An isoleucine in a surface loop marked the site studied on the bacterial small ribosomal subunit protein uS17, and both chains of the starting antibody Fv touched it. All structures and outcomes described here come from computed predictions of the interface, and no affinity was measured.

Target sequence: MRTKTGTITSNKMQKTIVISVQTYKRHPKYKKRYMVSKKFYAHSDDPTKFNIGDTITISETKPISKLKHWKVVT

Starting design: VH: QVQLVQSGAEVKKPGSSVKVSCKASGYTEYVYVIHWVRQAPGQGLEWIGVIVTVDGTTAYNQKFKGRATITADKSTSTAYMELSSLRSEDTAVYYCARTTRDEYNPIGAMGVWGQGTLVTVSS VL: QIQLTQSPSSLSASVGDRVTITCSASSSVDLIYWYQQKPGKAPKAWIYKTSNLQSGVPSRFSGSGSGTDYTLTISSLQPEDFATYYCQQNYGSTRTFGGGTKVEIK

This is the structural model for those sequences.
């Protein structure tokens, strides 16, 4: 089961938390690491329990919708 | 090691604005969160708001909504808090603070604080 | 917004005493954070997510609680524990702090 840890950027969607996750990628030509961010959409029964700027962990789950393959674990 | 260095003390007149800066140094994280918290003389801590620096998303204490503006400049690793329509009760030390987190073990506390910026509002 | 009421507002105790500080929320919260502040200094994160000690915090400190009632306990007070302690919550739309508890050493 894959998990991600990130920072909440939206709690305004119905039953959904948006988080931003920092990841590292390696430049294919120069082999140096650089950082990128990616948004994830996670299910929460009550998004209002979570606030902008909070750190949360999400886990991979069966797809709930087209974009939502994650759920809030904390 | 991450440090937050704030701009210097300011003396302001009622009705004016103040803009406090908070420069992060030693920072290695791409996504980070800066909170602003103030403390009036002899009083407790009061949360003003937060910014997520990767995309500029903000949230504010309703008490300050309409007067406080929090911004960030990723190129200089600097966050700003501007407070307008200053009153004497806005006299306080203003702190910036960032949430500590490990990539694998989120802590969630405001673990790194700036040294504070005294803003004095007097006529 | 959720109000946090700390009790007592101040206390004096002797070195070696067991000290307990309470933080009561106006409605249920999931987690509480604790900060230590010494005069003239910025606050320091002390306890996160109710019961976890920040790195460098002595093991004589502990935190507990759930729902509306939370505590910070110092099992054997030391002279360096003189400070004001603040609780803080992240539940709901606004972060709030308790009013603080000043701990004085006799």
């Amino acid at each position: 089961m894959r998990t991600k840890t990130g920072t909440i950027t939206s709690n305004k969607m119905q039953k959904t938390i948006v988080i931003s996750v920092q990841t590292y990628k390696r430049h294919p030509k120069y082999k140096k690491r650089y950082m990128v961010s990616k948004k994830f959409y996670a299910h929460s029964d009550d998004p209002t329990k979570f606030n902008i700027g909070d750190t949360i962990t999400i886990s991979e789950t069966k797809p709930i919708s087209k974009l939502k393959h994650w759920k809030v674990v904390t | 090691q991450v440090q937050l260095v704030q701009s210097g003390a300011e003396v302001k007149k009622p009705g004016s604005s103040v803009k406090v800066s908070c420069k992060a140094s030693g920072y290695t994280e791409y996504v980070y969160v800066i909170h602003w918290v103030r403390q009036a003389p002899g009083q407790g801590l009061e949360w003003i708001g937060v910014i997520v620096t990767v995309d500029g998303t903000t949230a504010y204490n309703q008490k300050f909504k309409g007067r406080a503006t929090i911004t960030a400049d990723k190129s200089t690793s600097t966050a700003y808090m501007e407070l307008s329509s200053l009153r004497s009760e806005d006299t306080a030390v203003y702190y910036c603070a960032r949430t500590t987190r490990d990539e694998y073990n989120p802590i969630g506390a405001m673990g790194v604080w700036g040294q504070g910026t005294l803003v004095t509002v007097s006529s | 917004q959720i109000q946090l009421t700390q009790s007592p507002s101040s206390l004096s105790a002797s070195v070696g005493d067991r000290v307990t500080i309470t933080c009561s929320a106006s409605s249920s919260v999931d987690l509480i954070y604790w900060y230590q502040q010494k005069p003239g200094k910025a606050p320091k994160a002390w306890i996160y997510k109710t019961s976890n000690l920040q790195s460098g915090v002595p093991s004589r400190f502990s935190g507990s609680g759930s729902g509306t009632d939370y505590t910070l306990t110092i099992s054997s007070l030391q002279p360096e524990d003189f400070a004001t302690y603040y609780c803080q919550q992240n539940y709901g739309s606004t972060r709030t702090f308790g009013g603080g508890t000043k701990v004085e050493i006799k």

Numbering runs sequentially along each chain and follows no antibody scheme. Binder residues are labelled heavy or light, and all others, including that isoleucine, Ile52, belong to the target.

## Design 1: heavy V33M/D55L

Heavy V33M/D55L replaced a CDR-H1 valine that rested on target Gly53 and a CDR-H2 aspartate that formed a salt bridge with Lys39. Carrying both changes, the Fv was predicted to be a far weaker binder than the starting design, which was retained. The variant could not be placed reliably on the target. Crowding by the longer methionine or loss of the charge pair could have been responsible, but the two were not tested separately.

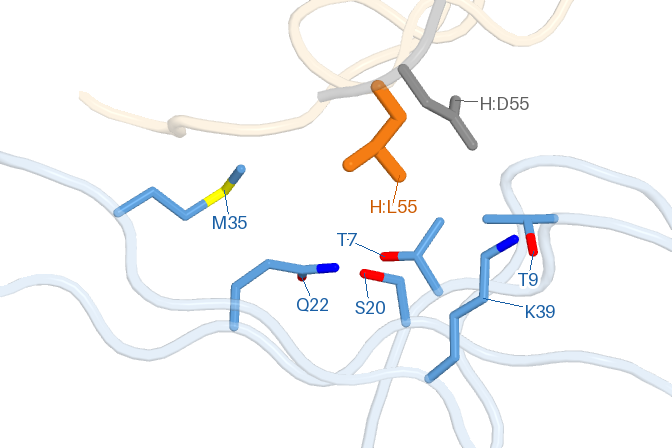
Heavy D55L is shown with the old side chain in gray, the new one in orange and target residues, including Thr7, Ser20 and Lys39, in blue. In every panel, a dashed line is a polar contact in that particular model; the text goes by what most predictions agree on, which may be fewer bonds.

## Design 2: light R95W

Light R95W removed a CDR-L3 arginine that formed a salt bridge with target Asp54 and a hydrogen bond to the Ile52 backbone. This variant was modelled as a much weaker binder than the starting design and was dropped. No dependable complex emerged. Tryptophan is rigid and uncharged, so it probably could not replace a flexible cation suited to both a carboxylate and a backbone carbonyl.

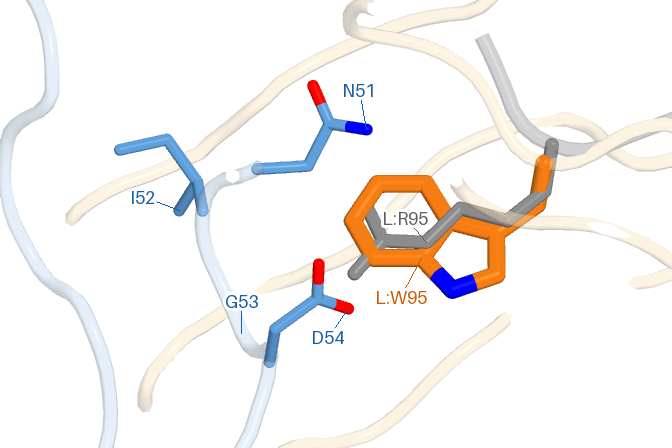
Light R95W is laid onto the earlier design's pose, beside target Asn51, Ile52, Gly53 and Asp54.

## Design 3: light N90D

Light N90D placed a negative charge on a CDR-L3 residue whose backbone hydrogen-bonded to target Asn51. With this change, the binder was expected to hold the target less tightly, and the starting design stayed. The binding geometry became uncertain. Because aspartate keeps the same backbone and nearly the same shape, repulsion from nearby Asp54 was a plausible cause.

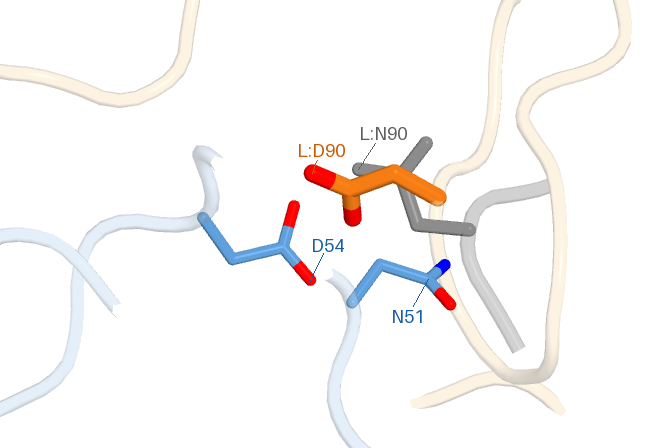
Light N90D is shown with target Asn51 and Asp54.

## Design 4: heavy Y27F

Heavy Y27F removed the hydroxyl from a CDR-H1 tyrosine that had no consistent contact with the target. Next to the starting design, the variant was predicted to bind about equally well, and it was not adopted. The phenylalanine also stayed out of the interface, suggesting that the hydroxyl mattered little.

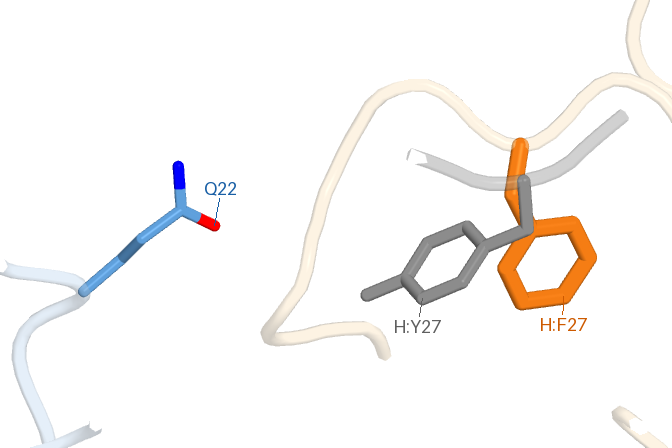
Heavy Y27F is shown with target Gln22.

## Design 5: heavy E29R

Heavy E29R reversed the charge of a CDR-H1 residue that only grazed target Gln22. Carrying it, the Fv was computed to bind much like the starting design, which remained in place. The arginine lay against Tyr24, but this contact apparently added little.

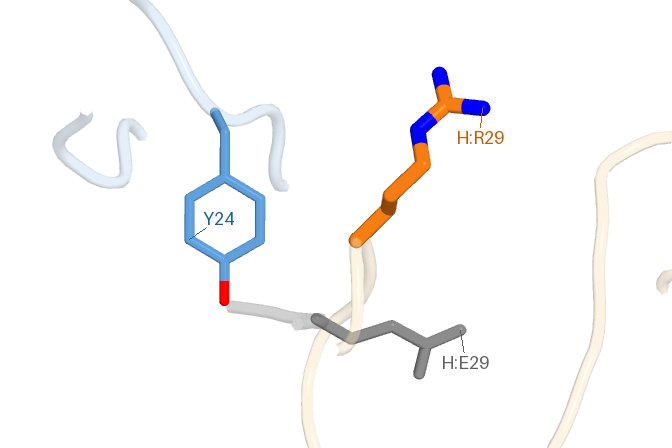
Heavy E29R appears beside target Tyr24, with the old binder laid onto the new pose.

## Design 6: light S93N

Light S93N enlarged a CDR-L3 serine that made only marginal contact with target Asn51. The variant was a stronger predicted binder than the starting design and became the best design so far.

The asparagine hydrogen-bonded to Asn11 and the Ile52 backbone, packed against Ile52, and bonded to Asn51 through its own backbone. Nearby, light Tyr91 left Lys49 and took over from light Asn90 in making a backbone bond to Asn51, while heavy Val50 lost contact with Ile52. The amide probably reached polar partners that serine was too short to engage.

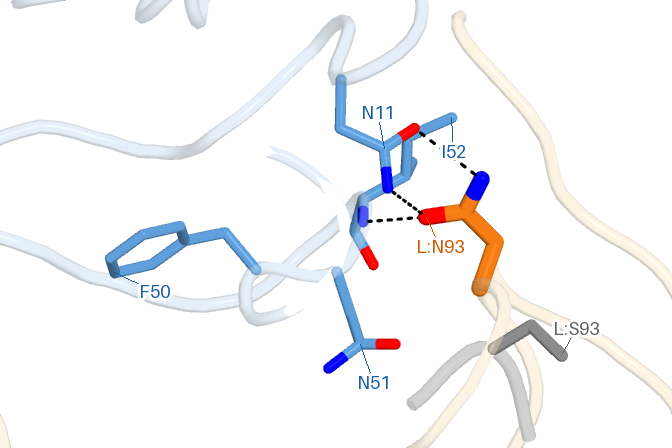
Light S93N is shown with target Asn11, Phe50, Asn51 and Ile52.

## Design 7: heavy Y30N

Heavy Y30N replaced a CDR-H1 tyrosine that now only brushed target Gln22 and Met35. With this change, the modelled binder held the target about as tightly as the best design so far, which was kept. The asparagine found no lasting partner, and the ring's faint contacts seemed dispensable.

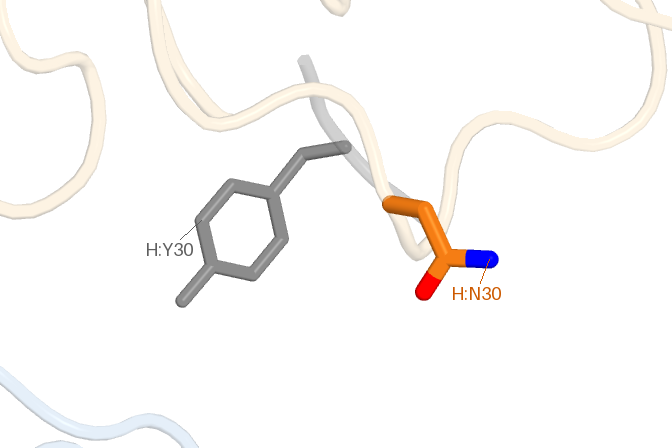
Heavy Y30N is shown with the old binder laid onto the new pose and no target residue close enough to draw.

## Design 8: light G92H/N93F

Light G92H/N93F altered a glycine whose backbone bonded to target Asn51 and the asparagine that engaged Asn11, Asn51 and Ile52. Next to the best design so far, the variant was predicted to bind worse and was discarded.

The histidine merely skimmed Thr48 and Asn51. The phenylalanine packed against Asn11 and Thr48 and kept the backbone bond to Asn51, but lost the bonds to Asn11 and Ile52. Light Asn90 and light Thr94 gained backbone bonds to Asn51 as light Tyr91 lost its own. Losing the amide may have been costly, although losing glycine's flexibility could also have contributed.

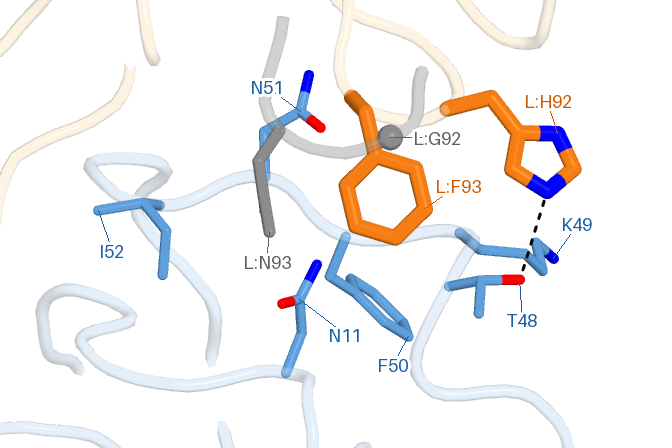
Light G92H/N93F is shown with target residues including Asn11, Thr48, Asn51 and Ile52.

## Design 9: heavy Y32L/light D30G

Heavy Y32L/light D30G changed a CDR-H1 tyrosine with no stable target contact and a CDR-L1 aspartate at the fringe of target Lys49. Carrying the pair, the Fv was expected to be a weaker binder than the best design so far, and neither change was kept. The leucine packed against Gln22, the glycine made no regular contact, and light Tyr91 lost its backbone bond to Asn51. Removing an acid near a lysine may have hurt, but neither change was tested alone.

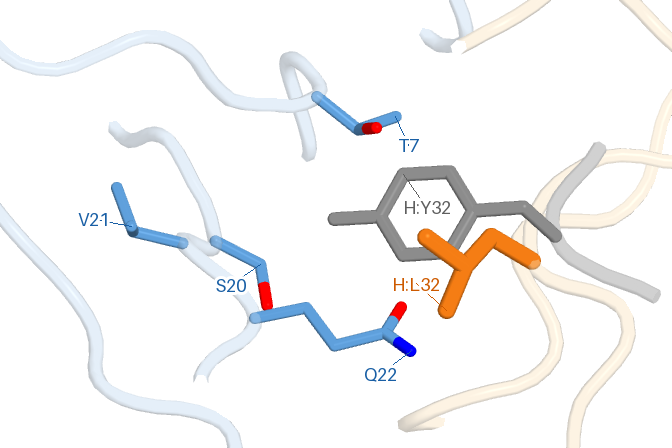
Heavy Y32L is shown with target Thr7, Ser20, Val21 and Gln22.

## Design 10: light N93T

Light N93T changed only the asparagine that linked target Asn11, Asn51 and Ile52. This variant was computed to be a weaker binder than the best design so far and was set aside. Threonine retained just a glancing contact with Asn51, and its neighbours light Asn90 and light Tyr91 reverted to their starting contacts. Like serine, it probably lacked the reach and hydrogen-bonding geometry of the amide.

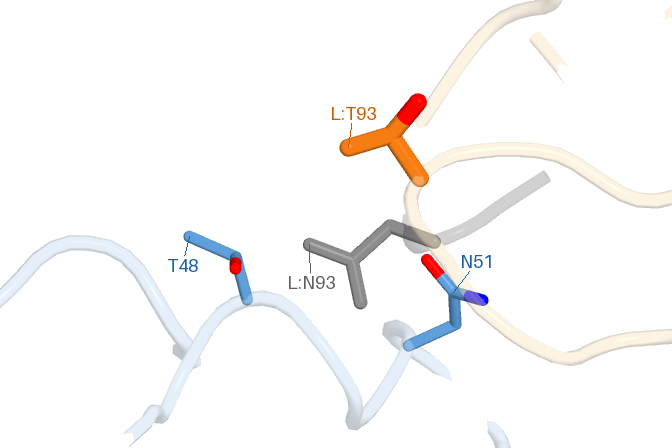
Light N93T appears with target Thr48 and Asn51, with the old binder laid onto the new pose.

## Design 11: light R95L

Light R95L put a hydrophobic side chain in place of the arginine that held target Asp54 and the Ile52 backbone. With it, the binder was predicted to bind far less tightly than the best design so far, and the change was rejected. No reliable binding arrangement was found. Leucine offers neither a charge nor a side-chain donor, which presumably left both target groups unpaired.

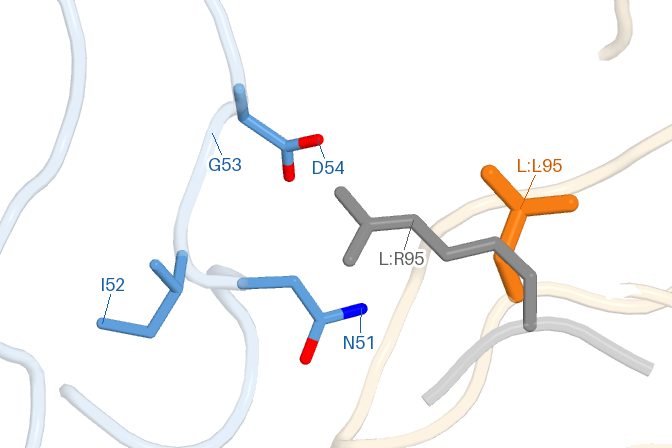
Light R95L is shown with target Asn51, Ile52, Gly53 and Asp54.

## Design 12: light D30E/T94S

Light D30E/T94S made conservative changes to residues that scarcely reached target Lys49 and Asn51, respectively. Next to the best design so far, the variant bound worse in the prediction and was not carried forward.

The glutamate nevertheless packed against Lys49 and formed a salt bridge with it, and the serine backbone bonded to Asn51. Light Asn90 and light Gly92 gained backbone bonds to Asn51 and Thr48, respectively, while light Tyr91 exchanged its Asn51 bond for contact with Lys49. These mostly favorable contacts did not explain the result.

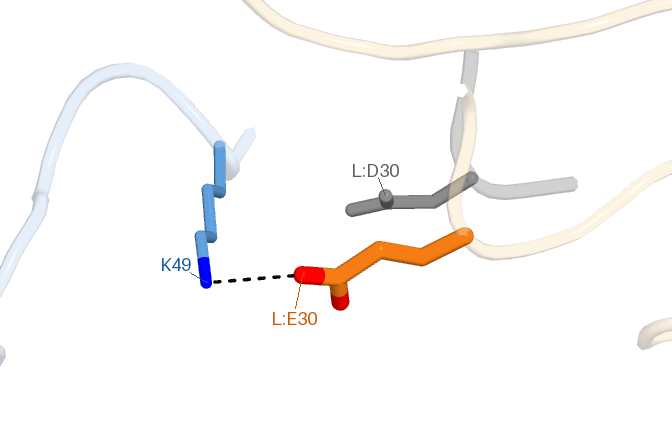
Light D30E is shown with target Lys49.

## Design 13: heavy V52H/light R95H

Heavy V52H/light R95H replaced a CDR-H2 valine lying against target Thr7 and the arginine bonded to Asp54 and Ile52. Carrying both histidines, the Fv was modelled as a far weaker binder than the best design so far and was dropped. Its position on the target was unresolved. Histidine is shorter than arginine and mostly neutral, so the result fitted the other replacements of light Arg95, though the heavy change's share remained unknown.

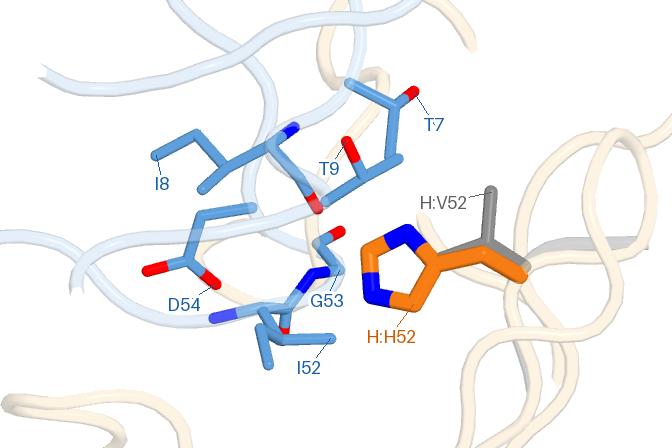
Heavy V52H is laid onto the earlier design's pose, near target residues including Thr7, Thr9 and Ile52.

## Design 14: heavy Y32S

Heavy Y32S shrank a CDR-H1 tyrosine that did not consistently touch the target. The variant was essentially no different from the best design so far in predicted binding and was not adopted. Serine likewise had no regular partner, although the heavy Tyr30 backbone gained a bond to target Gln22. The replaced ring appeared to contribute little.

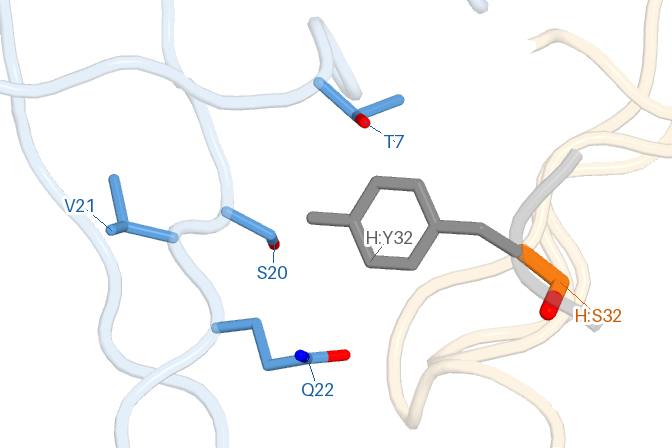
Heavy Y32S is shown with target Thr7, Ser20, Val21 and Gln22.

## Design 15: heavy V54Y/light N93I

Heavy V54Y/light N93I altered a CDR-H2 valine that grazed target Ser20 and Ser37, along with the asparagine bonded to Asn11, Asn51 and Ile52. With both changes, the binder was expected to bind much less tightly than the best design so far, which was retained. No trustworthy complex was obtained. An isoleucine side chain cannot form hydrogen bonds, and the tyrosine may have crowded the target's strands, but their effects could not be separated.

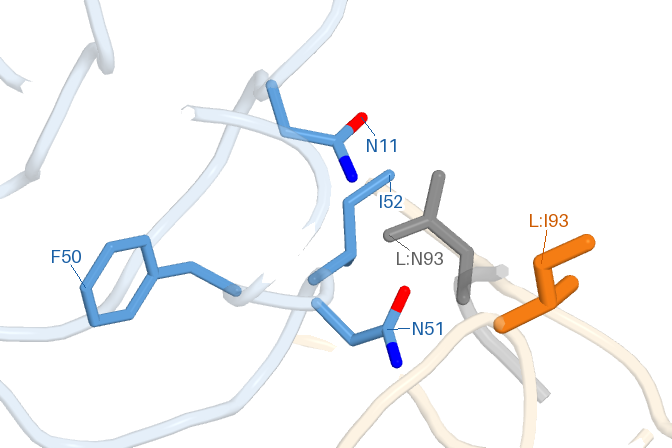
Light N93I is shown with target Asn11, Phe50, Asn51 and Ile52.

## Design 16: heavy G108N

Heavy G108N added a side chain at a CDR-H3 position with no persistent target contact. Next to the best design so far, the variant was predicted to bind better, and it took that design's place. The asparagine packed against target Asp54 and Thr55 and hydrogen-bonded to the Thr55 backbone, while heavy Pro106 gained contact with Ile56. It probably filled unused space and tied the loop to this strand.

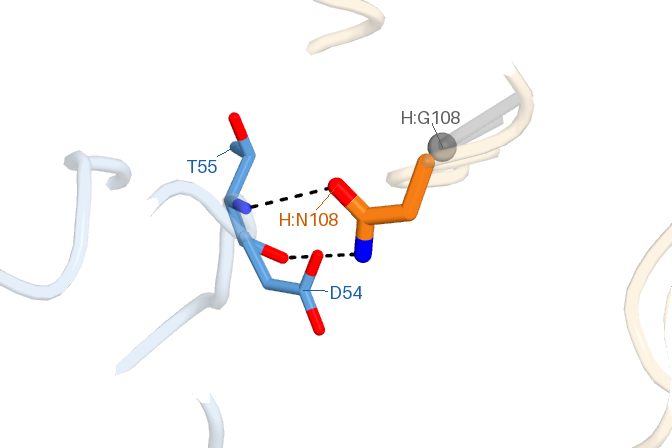
Heavy G108N is shown with target Asp54 and Thr55.

## Design 17: heavy N108L

Heavy N108L exchanged the asparagine on target Asp54 and Thr55 for a nonpolar residue of similar size. Carrying leucine, the Fv was computed to be a weaker binder than the best design so far, so asparagine stayed. Leucine still lay against both residues, but the bond to the Thr55 backbone disappeared, as did the contact of heavy Pro106 with Ile56. This suggested that the amide supplied more than bulk.

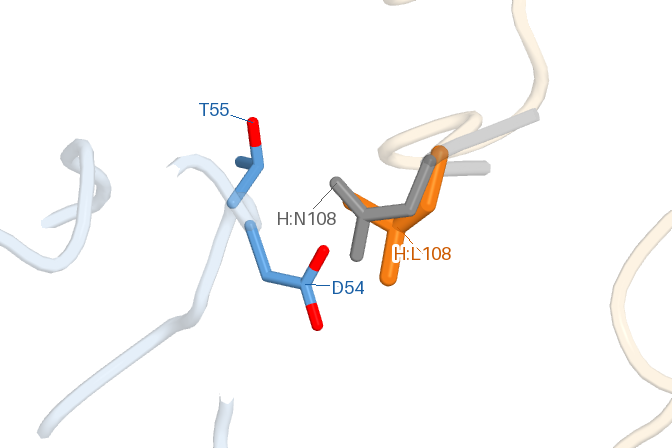
Heavy N108L is shown with target Asp54 and Thr55.

## Design 18: heavy E29F/Y30T

Heavy E29F/Y30T replaced a glutamate that now brushed target Tyr24 and a tyrosine that packed against Tyr24 and Met35, with a backbone bond to Tyr24. The variant was a stronger predicted binder than the best design so far, and both changes were kept.

The phenylalanine had no stable target contact, whereas the threonine hydrogen-bonded to Gln22 through both backbone and side chain. Heavy Thr57 lost contact with Ile52. The Gln22 bonds offered a plausible explanation, but the phenylalanine might have reshaped the loop, so neither change could be credited alone.

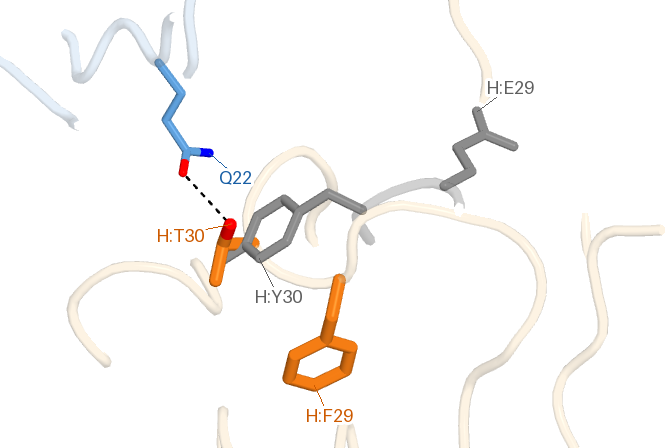
Heavy E29F/Y30T appears beside target Gln22, with the old binder laid onto the new pose.

## The best design overall

Design 18 ranked highest, combining light S93N with heavy E29F/Y30T/G108N. It was predicted to bind far better than the starting design, and its interface was modelled with confidence.

Final sequence: VH: QVQLVQSGAEVKKPGSSVKVSCKASGYTFTVYVIHWVRQAPGQGLEWIGVIVTVDGTTAYNQKFKGRATITADKSTSTAYMELSSLRSEDTAVYYCARTTRDEYNPINAMGVWGQGTLVTVSS VL: QIQLTQSPSSLSASVGDRVTITCSASSSVDLIYWYQQKPGKAPKAWIYKTSNLQSGVPSRFSGSGSGTDYTLTISSLQPEDFATYYCQQNYGNTRTFGGGTKVEIK

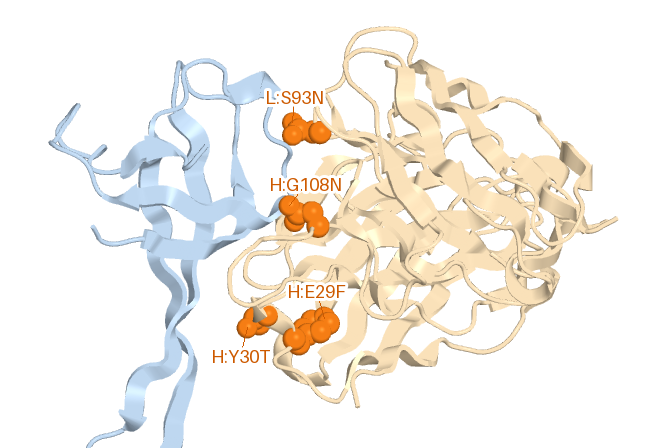
The whole final complex is shown with the target in pale blue, the binder in pale orange and the side chains that differ from the start as orange spheres.

## What the predictions favored

The predictions favored well-placed polar groups along the target stretch from Asn51 to Thr55. Light position 95 called for arginine, pairing with Asp54 and the Ile52 backbone, and every design without it fared far worse. Asparagine was preferred at light position 93, where it linked Asn11, Asn51 and Ile52, and at heavy position 108, where it reached the Thr55 backbone.

Around this core, the final model placed compact side chains against the target: heavy Val33 on Gly53, heavy Val52 on Thr7, heavy Ala59 on Ile52, and heavy Pro106 on Thr55 and Ile56. Heavy Thr30 bonded to Gln22, light Asp30 paired with Lys49, and the backbones of light Tyr91 and light Gly92 held Asn51, although none of these contributions was isolated. Single changes at heavy positions 27, 29, 30 and 32 made little difference.

The predictions disfavored hydrophobic replacements for the core arginine and asparagines, a short hydroxyl side chain at light position 93, and an acid at light position 90 near Asp54. Larger residues at heavy positions 33, 52 and 54 also warranted caution, although each was tried only alongside another change.